# Side-chain substitutions in a minibinder against an HTH cro/C1-type domain-containing protein

The target was an HTH cro/C1-type domain-containing protein.

Target sequence: MMNKNSAIGSRWGEVRAELFTPEEIAESNLRVALIGELIKARQEKGITQKELEKMSGVKQPVIARMETGSTSPQLDTILKILAPLGKTLAVVPIAGK

Starting binder sequence: SNYTIEELEEYPEEILEEIFEEYSIDELIEKLKDAFGGDVDLIYQFIFDTVQIAKSIKPKKTKKQELKLSVFIAFYKIVVN

Predicted starting complex, target first:
Amino acid sequence: MMNKNSAIGSRWGEVRAELFTPEEIAESNLRVALIGELIKARQEKGITQKELEKMSGVKQPVIARMETGSTSPQLDTILKILAPLGKTLAVVPIAGK
Amino acid sequence: SNYTIEELEEYPEEILEEIFEEYSIDELIEKLKDAFGGDVDLIYQFIFDTVQIAKSIKPKKTKKQELKLSVFIAFYKIVVN
């Protein structure tokens, strides 16, 4: 068994390819891109999830579960949370198409 | 106190929920920085994928299930203490 305690970060790409299908990886990458940008935007503004609740009207436990990946939020929930962060969603072309 | 390997295998989602109640996403990112060289994008990818792993751990002795458990144990050891 490979040493996972100190080296997991450097090998994570290899490990995830063994654990997940290409479809699961693609879905994970999209969710990570979206929610990761939400987390970064919240951190850059220096606000907590509780403060974001006040600004968005979305309950803090819902925000917390979304940010950990525990739930798949509906589109309108995502938009409510992004708006006070100055962000929105757009449909973009796939590169090379 | 800390959970045993058997408990991590049997109750992965419950233990993960307790971790998320105790630690914010911001705290989890900080705890994982050393293991991932400070790459926040990679850290979040690992956290998200670990949640999916915890949802799919079964008490079967296949190579895939053993690898899932090993990842979850590594996550647990880094984040808890």

All structures and binding outcomes described here were predicted by computation, and none was measured experimentally.

## 1. Ala74 to Met

Ala74, in binder helix 5, had no stable contact with the target. Its substitution by Met was predicted to be neutral, and the starting design was retained. Met74 found no partner either, which probably explained the result.

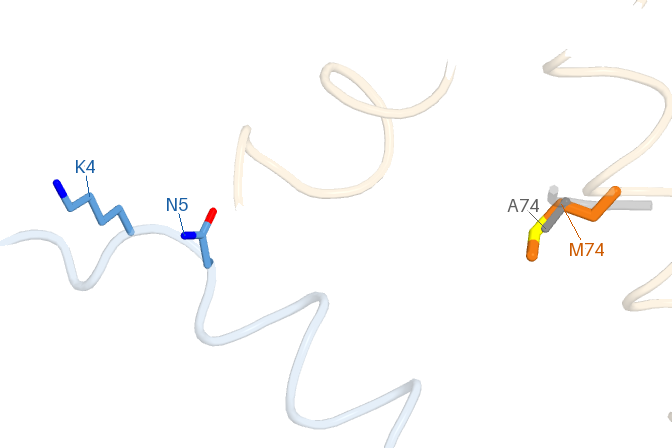
Ala74 to Met near target Lys4 and Asn5, with the old side chain in gray, the new one in orange and target residues in blue. Only one of the repeated predictions is pictured each time, with dashes for its possible hydrogen bonds; the text goes by what most predictions agree on, which may be fewer bonds.

## 2. Tyr44 to Trp

Tyr44, in binder helix 4, rested against target Gly36 and Ile39. Changing it to Trp was predicted to weaken binding. Trp44 additionally reached target Ile35, but binder Asp26 lost its salt bridge to target Arg42 and hydrogen bond to Gln43. The larger ring may have fitted this surface poorly.

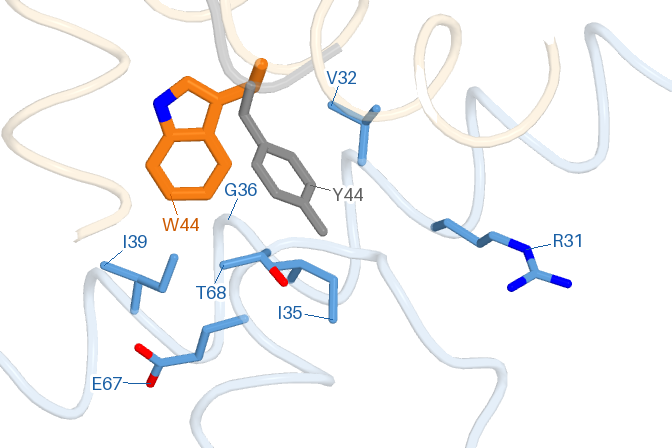
Tyr44 to Trp beside target Ile35, Gly36 and Ile39.

## 3. Phe48 to Trp, Val51 to Ser and Lys68 to Ile

In binder helix 4, Phe48 contacted target Arg31, Val32 and Gly69, and Val51 also met Gly69; Lys68, in helix 5, grazed target Leu19. This candidate was predicted to bind more weakly. Trp48 and Ile68 kept the same partners, while Ser51 only brushed target Gly69 and Ser70. Lost nonpolar packing there was one possible cause.

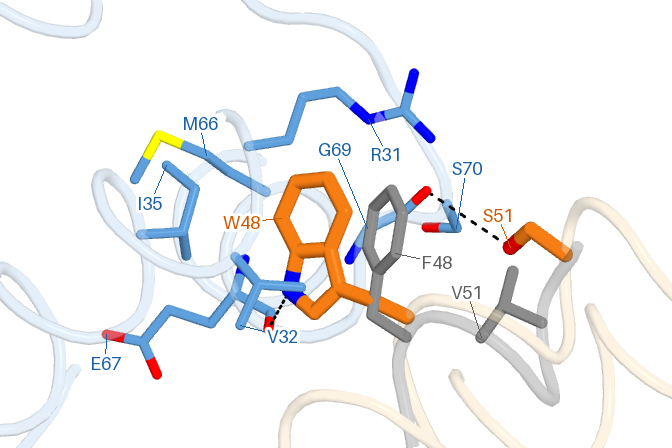
Phe48 to Trp and Val51 to Ser with target Arg31, Val32, Gly69 and Ser70.

## 4. Asp26 to Trp, Gln45 to Arg and Phe48 to Tyr

Asp26, in binder helix 3, bonded to target Arg42 and Gln43. In helix 4, Gln45 hydrogen-bonded to target Arg16 and touched Val32, while Phe48 lay against target Arg31, Val32 and Gly69. The substitutions were predicted to be deleterious together. Tyr48 broadened its contacts, but Trp26 lost the polar bonds and Arg45 retained only target Val32. Repulsion between Arg45 and target Arg16 may also have contributed.

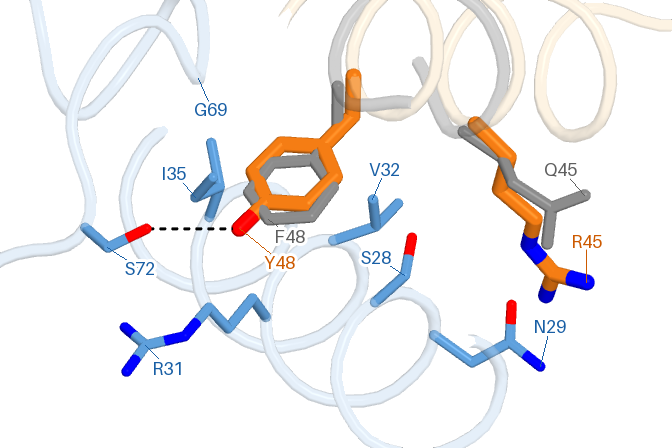
Phe48 to Tyr and Gln45 to Arg with target Ser28, Arg31, Val32 and Ile35.

## 5. Ile25 to Asn

Ile25, in binder helix 3, sat against target Glu67 and Thr68. With Asn here, the design was less likely to bind, by the model. Asn25 kept only Thr68, binder Asp26 lost its polar bonds, and binder Asp41 lost its salt bridge to target Lys40. The branched hydrophobic side chain had probably helped to seat the helix.

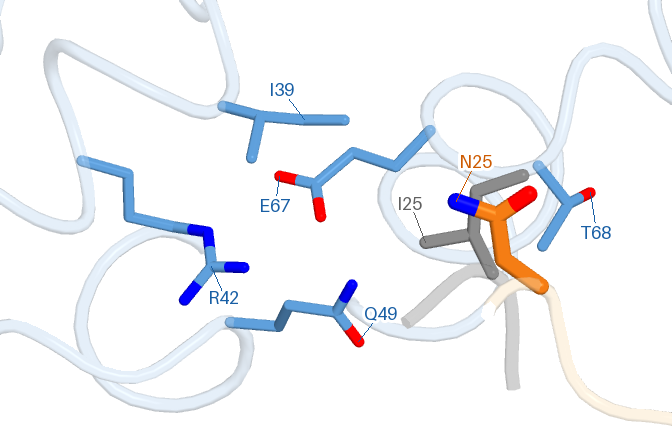
Ile25 to Asn near target Arg42, Glu67 and Thr68.

## 6. Tyr11 to His, Glu21 to Asp and Tyr44 to Trp

Binder Tyr11, in a loop, and Glu21, in helix 2, lacked lasting target contacts, whereas Tyr44 met target Gly36 and Ile39. The combination was predicted to diminish binding. Trp44 kept those partners, and His11 and Asp21 gained none. The contacts offered no clear explanation, although the outcome matched that of Trp44 alone.

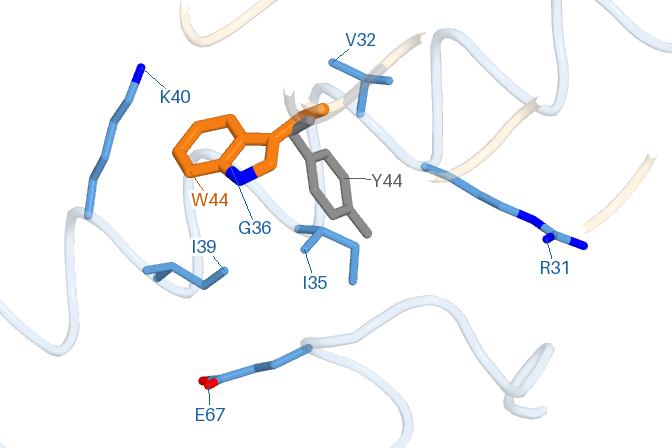
Tyr44 to Trp with target Gly36, Ile39 and Lys40.

## 7. Ile53 to Lys, Ser70 to Thr and Lys77 to His

Ile53, in binder helix 4, nestled against target Leu19 and Phe20. In helix 5, Ser70 had no consistent partner and Lys77 skimmed target Asn5. The candidate was predicted to bind far more weakly, and could not be placed reliably on the target. A charge introduced against a hydrophobic patch was a plausible cause, though it was not tested alone.

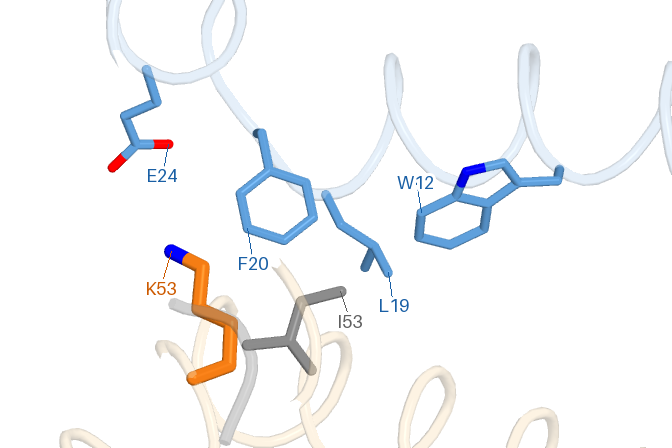
Ile53 to Lys with target Trp12, Leu19 and Phe20.

## 8. Ile29 to Thr, Gln45 to Glu and Lys68 to Ala

Ile29, in binder helix 3, lightly touched target Ile39 and Gln43; Gln45 engaged target Arg16 and Val32; and Lys68 grazed target Leu19. These substitutions were predicted to weaken binding. Glu45 nevertheless formed a salt bridge with target Arg16 and a hydrogen bond to Trp12, while leaving Val32. Thr29 lost contact and Ala68 remained marginal. The new bonds may not have repaid the cost of stripping water from a carboxylate.

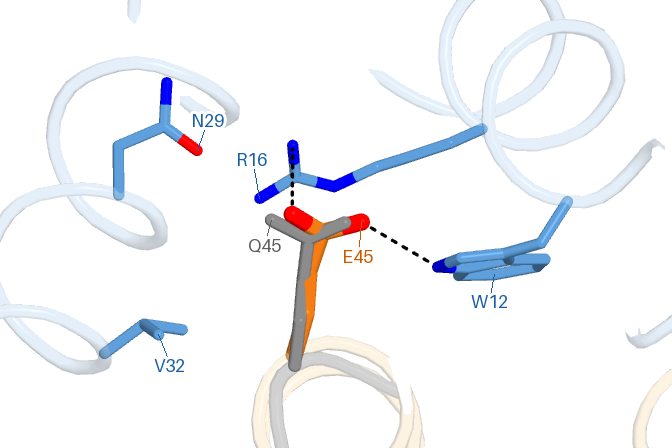
Gln45 to Glu among target Trp12, Arg16, Asn29 and Val32.

## 9. Ile29 to Tyr

Binder Ile29, at the fringe of target Ile39 and Gln43, was next changed alone. Predicted binding was essentially unchanged, and the substitution was not kept. Tyr29 made no persistent contact, suggesting that this position contributed little directly.

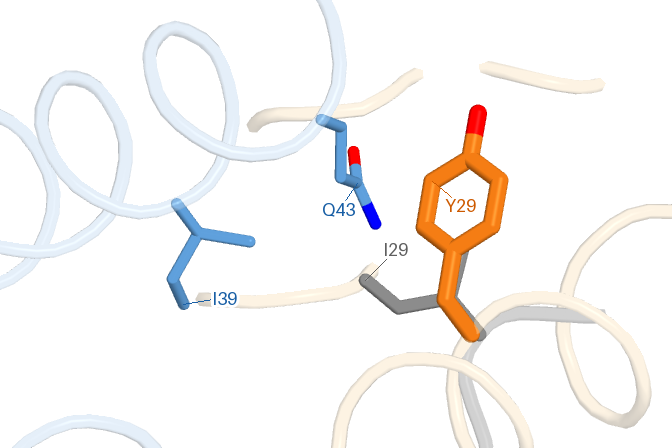
Ile29 to Tyr near target Ile39 and Gln43.

## 10. Phe46 to Arg, Leu67 to Phe and Lys68 to Leu

Phe46, in binder helix 4, contacted target Ile8 and Trp12. In helix 5, Leu67 met target Val15, Glu18 and Leu19, the last also brushed by Lys68. The candidate was much less likely to bind, by the model. Leu68 settled against target Leu19, but Arg46 lost target Ile8, Phe67 lost target Glu18, and binder Phe36 separated from target Trp12. Arginine may have disrupted this hydrophobic cluster, although its effect was not isolated.

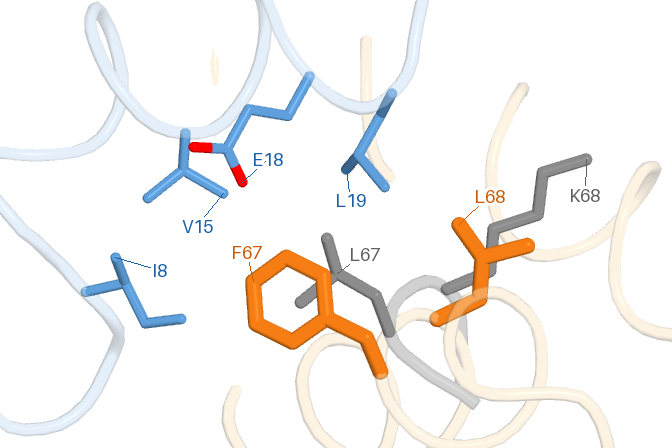
Leu67 to Phe and Lys68 to Leu with target Val15, Glu18 and Leu19.

## 11. Ile25 to Asn, Tyr44 to Phe and Lys55 to Gln

Binder Ile25 touched target Glu67 and Thr68, Tyr44 touched target Gly36 and Ile39, and Lys55, in helix 4, hydrogen-bonded to the backbone of target Ser70. The predicted effect was deleterious. Asn25 bonded to the backbone of target Glu67 and Phe44 added target Val32 and Ile35, but Gln55 disengaged. As with Asn25 alone, the salt bridges of binder Asp26 and Asp41 disappeared, and the losses apparently outweighed the gains.

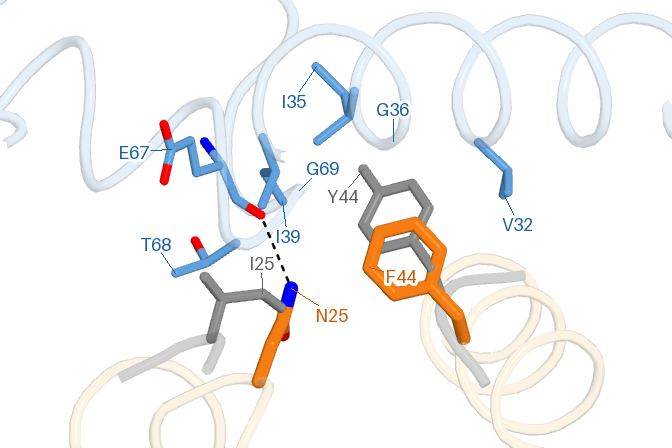
Tyr44 to Phe and Ile25 to Asn with target Val32, Ile35, Ile39 and Glu67.

## 12. Gln45 to Trp

Binder Gln45 hydrogen-bonded to target Arg16 and lay against Val32. Trp in its place was predicted to diminish binding sharply. Only the Val32 contact survived, suggesting that a bulky ring could not replace a slender polar side chain beside the arginine.

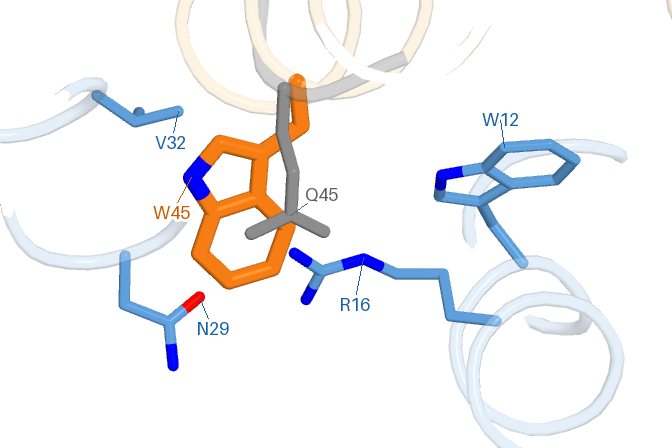
Gln45 to Trp with target Trp12, Arg16 and Val32.

## 13. Ala35 to Glu

Ala35, in binder helix 3, made only glancing contact with target Ile8, Gly9 and Ser10. Substitution by Glu was predicted to strengthen binding, and this candidate became the best design so far. Glu35 lay along target Ala7, Ile8 and Gly9 and hydrogen-bonded to the backbone of the latter two. Its carboxylate probably capped free amide groups near the start of a target helix, where negative charge is generally favorable.

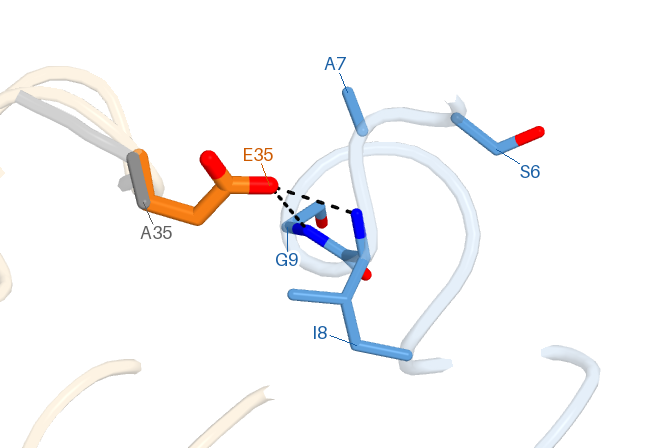
Ala35 to Glu beside target Ser6, Ala7, Ile8 and Gly9.

## 14. Glu22 to Lys, Asp41 to Asn and Thr50 to Ile

In the Glu35 design, Asp41 of helix 4 formed a salt bridge with target Lys40, while binder Glu22 (helix 2) and Thr50 (helix 4) had no regular partners. The candidate was predicted to bind more weakly than that design. Asn41 merely skimmed target Val32, and Lys22 and Ile50 remained unengaged. Hydrogen bonds from binder Glu35 to target Gly9 and from binder Gln45 to target Trp12 were lost, possibly reflecting a shifted fit.

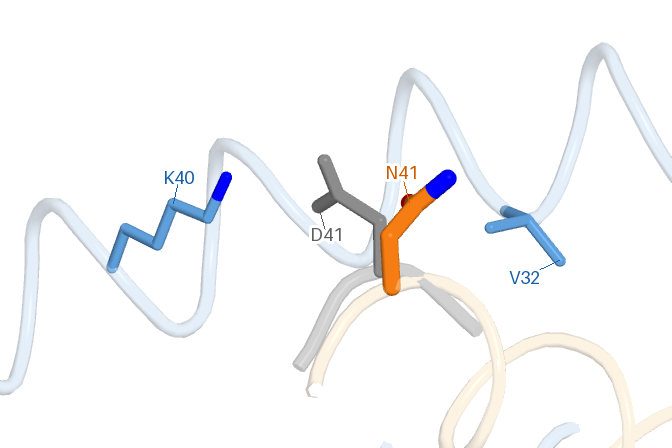
Asp41 to Asn near target Val32 and Lys40.

## 15. Phe20 to Leu, Ser24 to Asp and Asp41 to Asn

The binder's Phe20, in helix 2, rested on target Thr68; its loop residue Ser24 had no stable partner; and Asp41 paired with target Lys40. Together the substitutions were predicted to boost binding, and all joined Glu35 in the best design so far. Leu20 kept the Thr68 contact, while Asp24 and Asn41 held none. These contacts did not explain the gain, but the Lys40 salt bridge appeared dispensable.

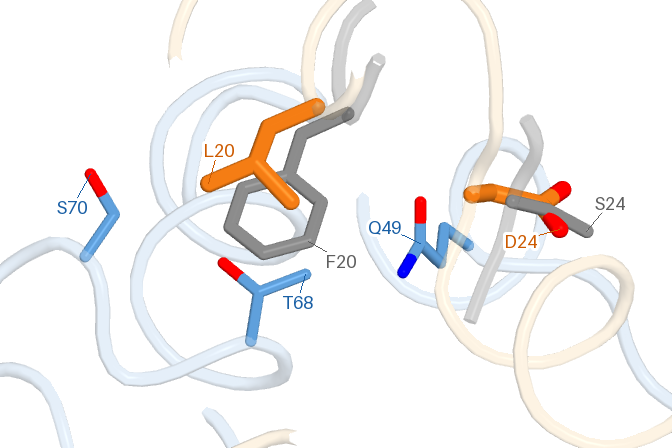
Phe20 to Leu and Ser24 to Asp near target Gln49, Thr68 and Ser70.

## 16. Ala74 to Met

In the updated design, binder Ala74 sat against target Ile8. Met was now predicted to be deleterious. It only grazed target Lys4, while binder Glu35 lost target Gly9 and binder Phe36 lost target Trp12. A side chain tolerated in the first candidate had probably become too large once this position lay against the target.

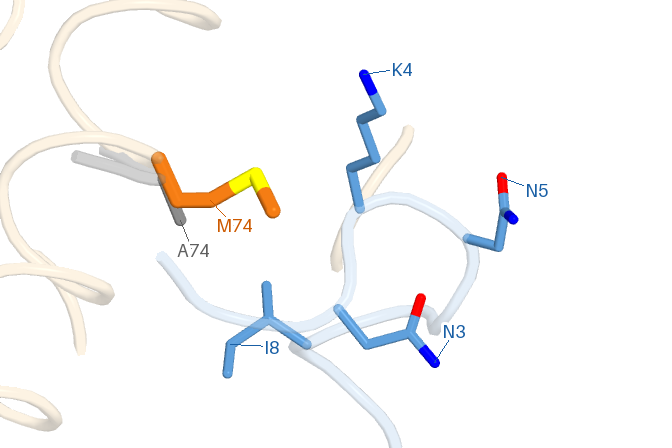
Ala74 to Met with target Lys4, Asn5 and Ile8.

## 17. Tyr44 to Trp, Thr50 to Ile and Lys77 to Asn

Binder Tyr44 by now contacted target Val32, Ile35, Gly36 and Ile39 and hydrogen-bonded to the backbone of Glu67; binder Thr50 and Lys77 were unengaged. The substitutions were predicted to weaken binding greatly. Trp44 met only target Gly36, Ile39 and Lys40, Ile50 and Asn77 found no partners, and binder Glu35 lost its hydrogen bonds to the target backbone. A poorly fitting indole was again a likely contributor.

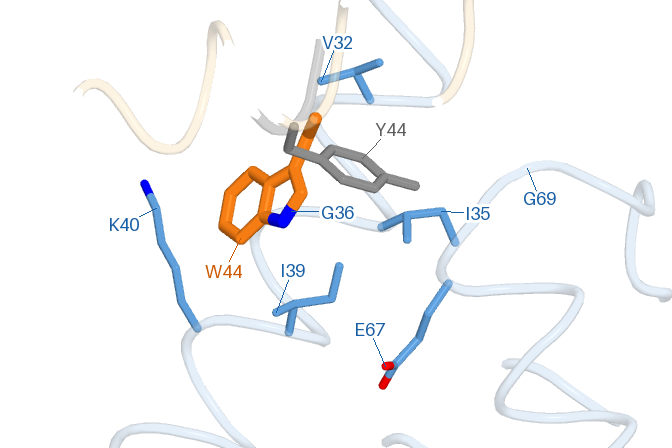
Tyr44 to Trp with target Gly36, Ile39, Lys40 and Glu67.

## 18. Leu20 to Pro, Tyr44 to Gln and Ile53 to Glu

Binder Leu20 touched target Thr68, Tyr44 covered the patch around target Ile35 and Ile39, and Ile53 met target Trp12, Leu19 and Phe20. By the model, this candidate was far less likely to bind. No dependable arrangement of the complex emerged. Polar residues at hydrophobic anchors and a proline within a helix could each have contributed.

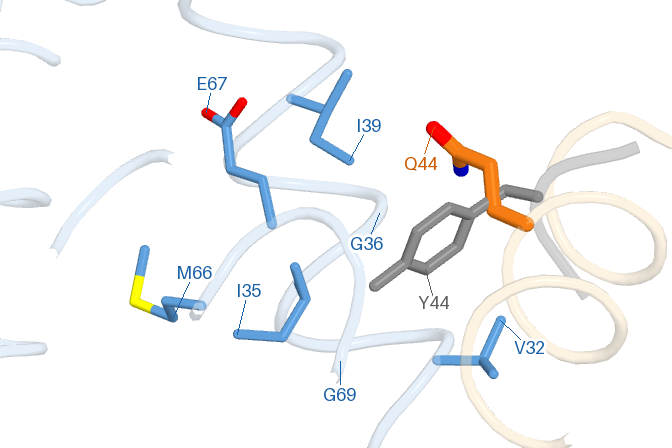
Tyr44 to Gln, with the variant overlaid on the earlier design's pose, near target Val32, Ile35, Ile39 and Glu67.

## The final design and the target's preferences

Candidate 15 was the best overall. It carried Phe20 to Leu, Ser24 to Asp, Ala35 to Glu and Asp41 to Asn, and was predicted to bind far more tightly than the starting design, with a confidently modelled interface.

Final binder sequence: SNYTIEELEEYPEEILEEILEEYDIDELIEKLKDEFGGDVNLIYQFIFDTVQIAKSIKPKKTKKQELKLSVFIAFYKIVVN

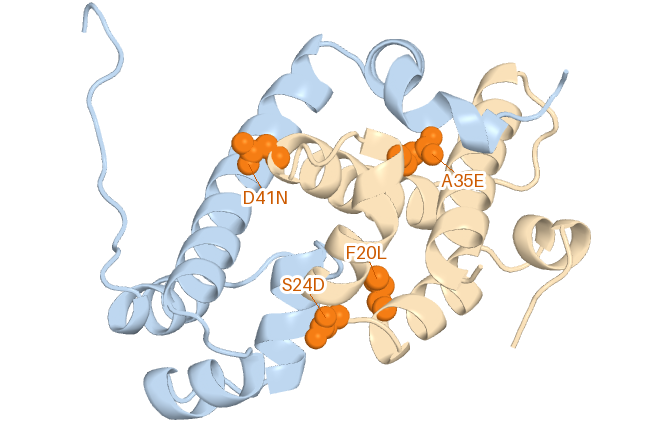
The final complex, with the target in pale blue, the binder in pale orange and side chains that differ from the start as orange spheres.

The predictions favored a largely hydrophobic interface centered on binder helix 4. Binder Phe36, Phe46, Ile53, Leu67 and Val71 covered the target surface formed by Ile8, Trp12, Val15, Leu19 and Phe20. The aromatic Tyr44 and Phe48 lay around target Val32, and the aliphatic Leu20 and Ile25 met target Thr68.

Among polar groups, the predictions favored Glu35 against the backbone of target Ile8 and Gly9, the only gain traced to a single substitution. The best design also retained acidic Asp26 and Asp49 opposite target Arg42 and Arg16, respectively, neutral Gln45 beside target Trp12 and Arg16, and Lys55 at the backbone of target Ser70.

The predictions disfavored Trp at binder positions 44 and 45, Asn at 25, and Met at 74 once that position touched the target. Charges at 46 and 53 also appeared best avoided, although that evidence came only from combined substitutions.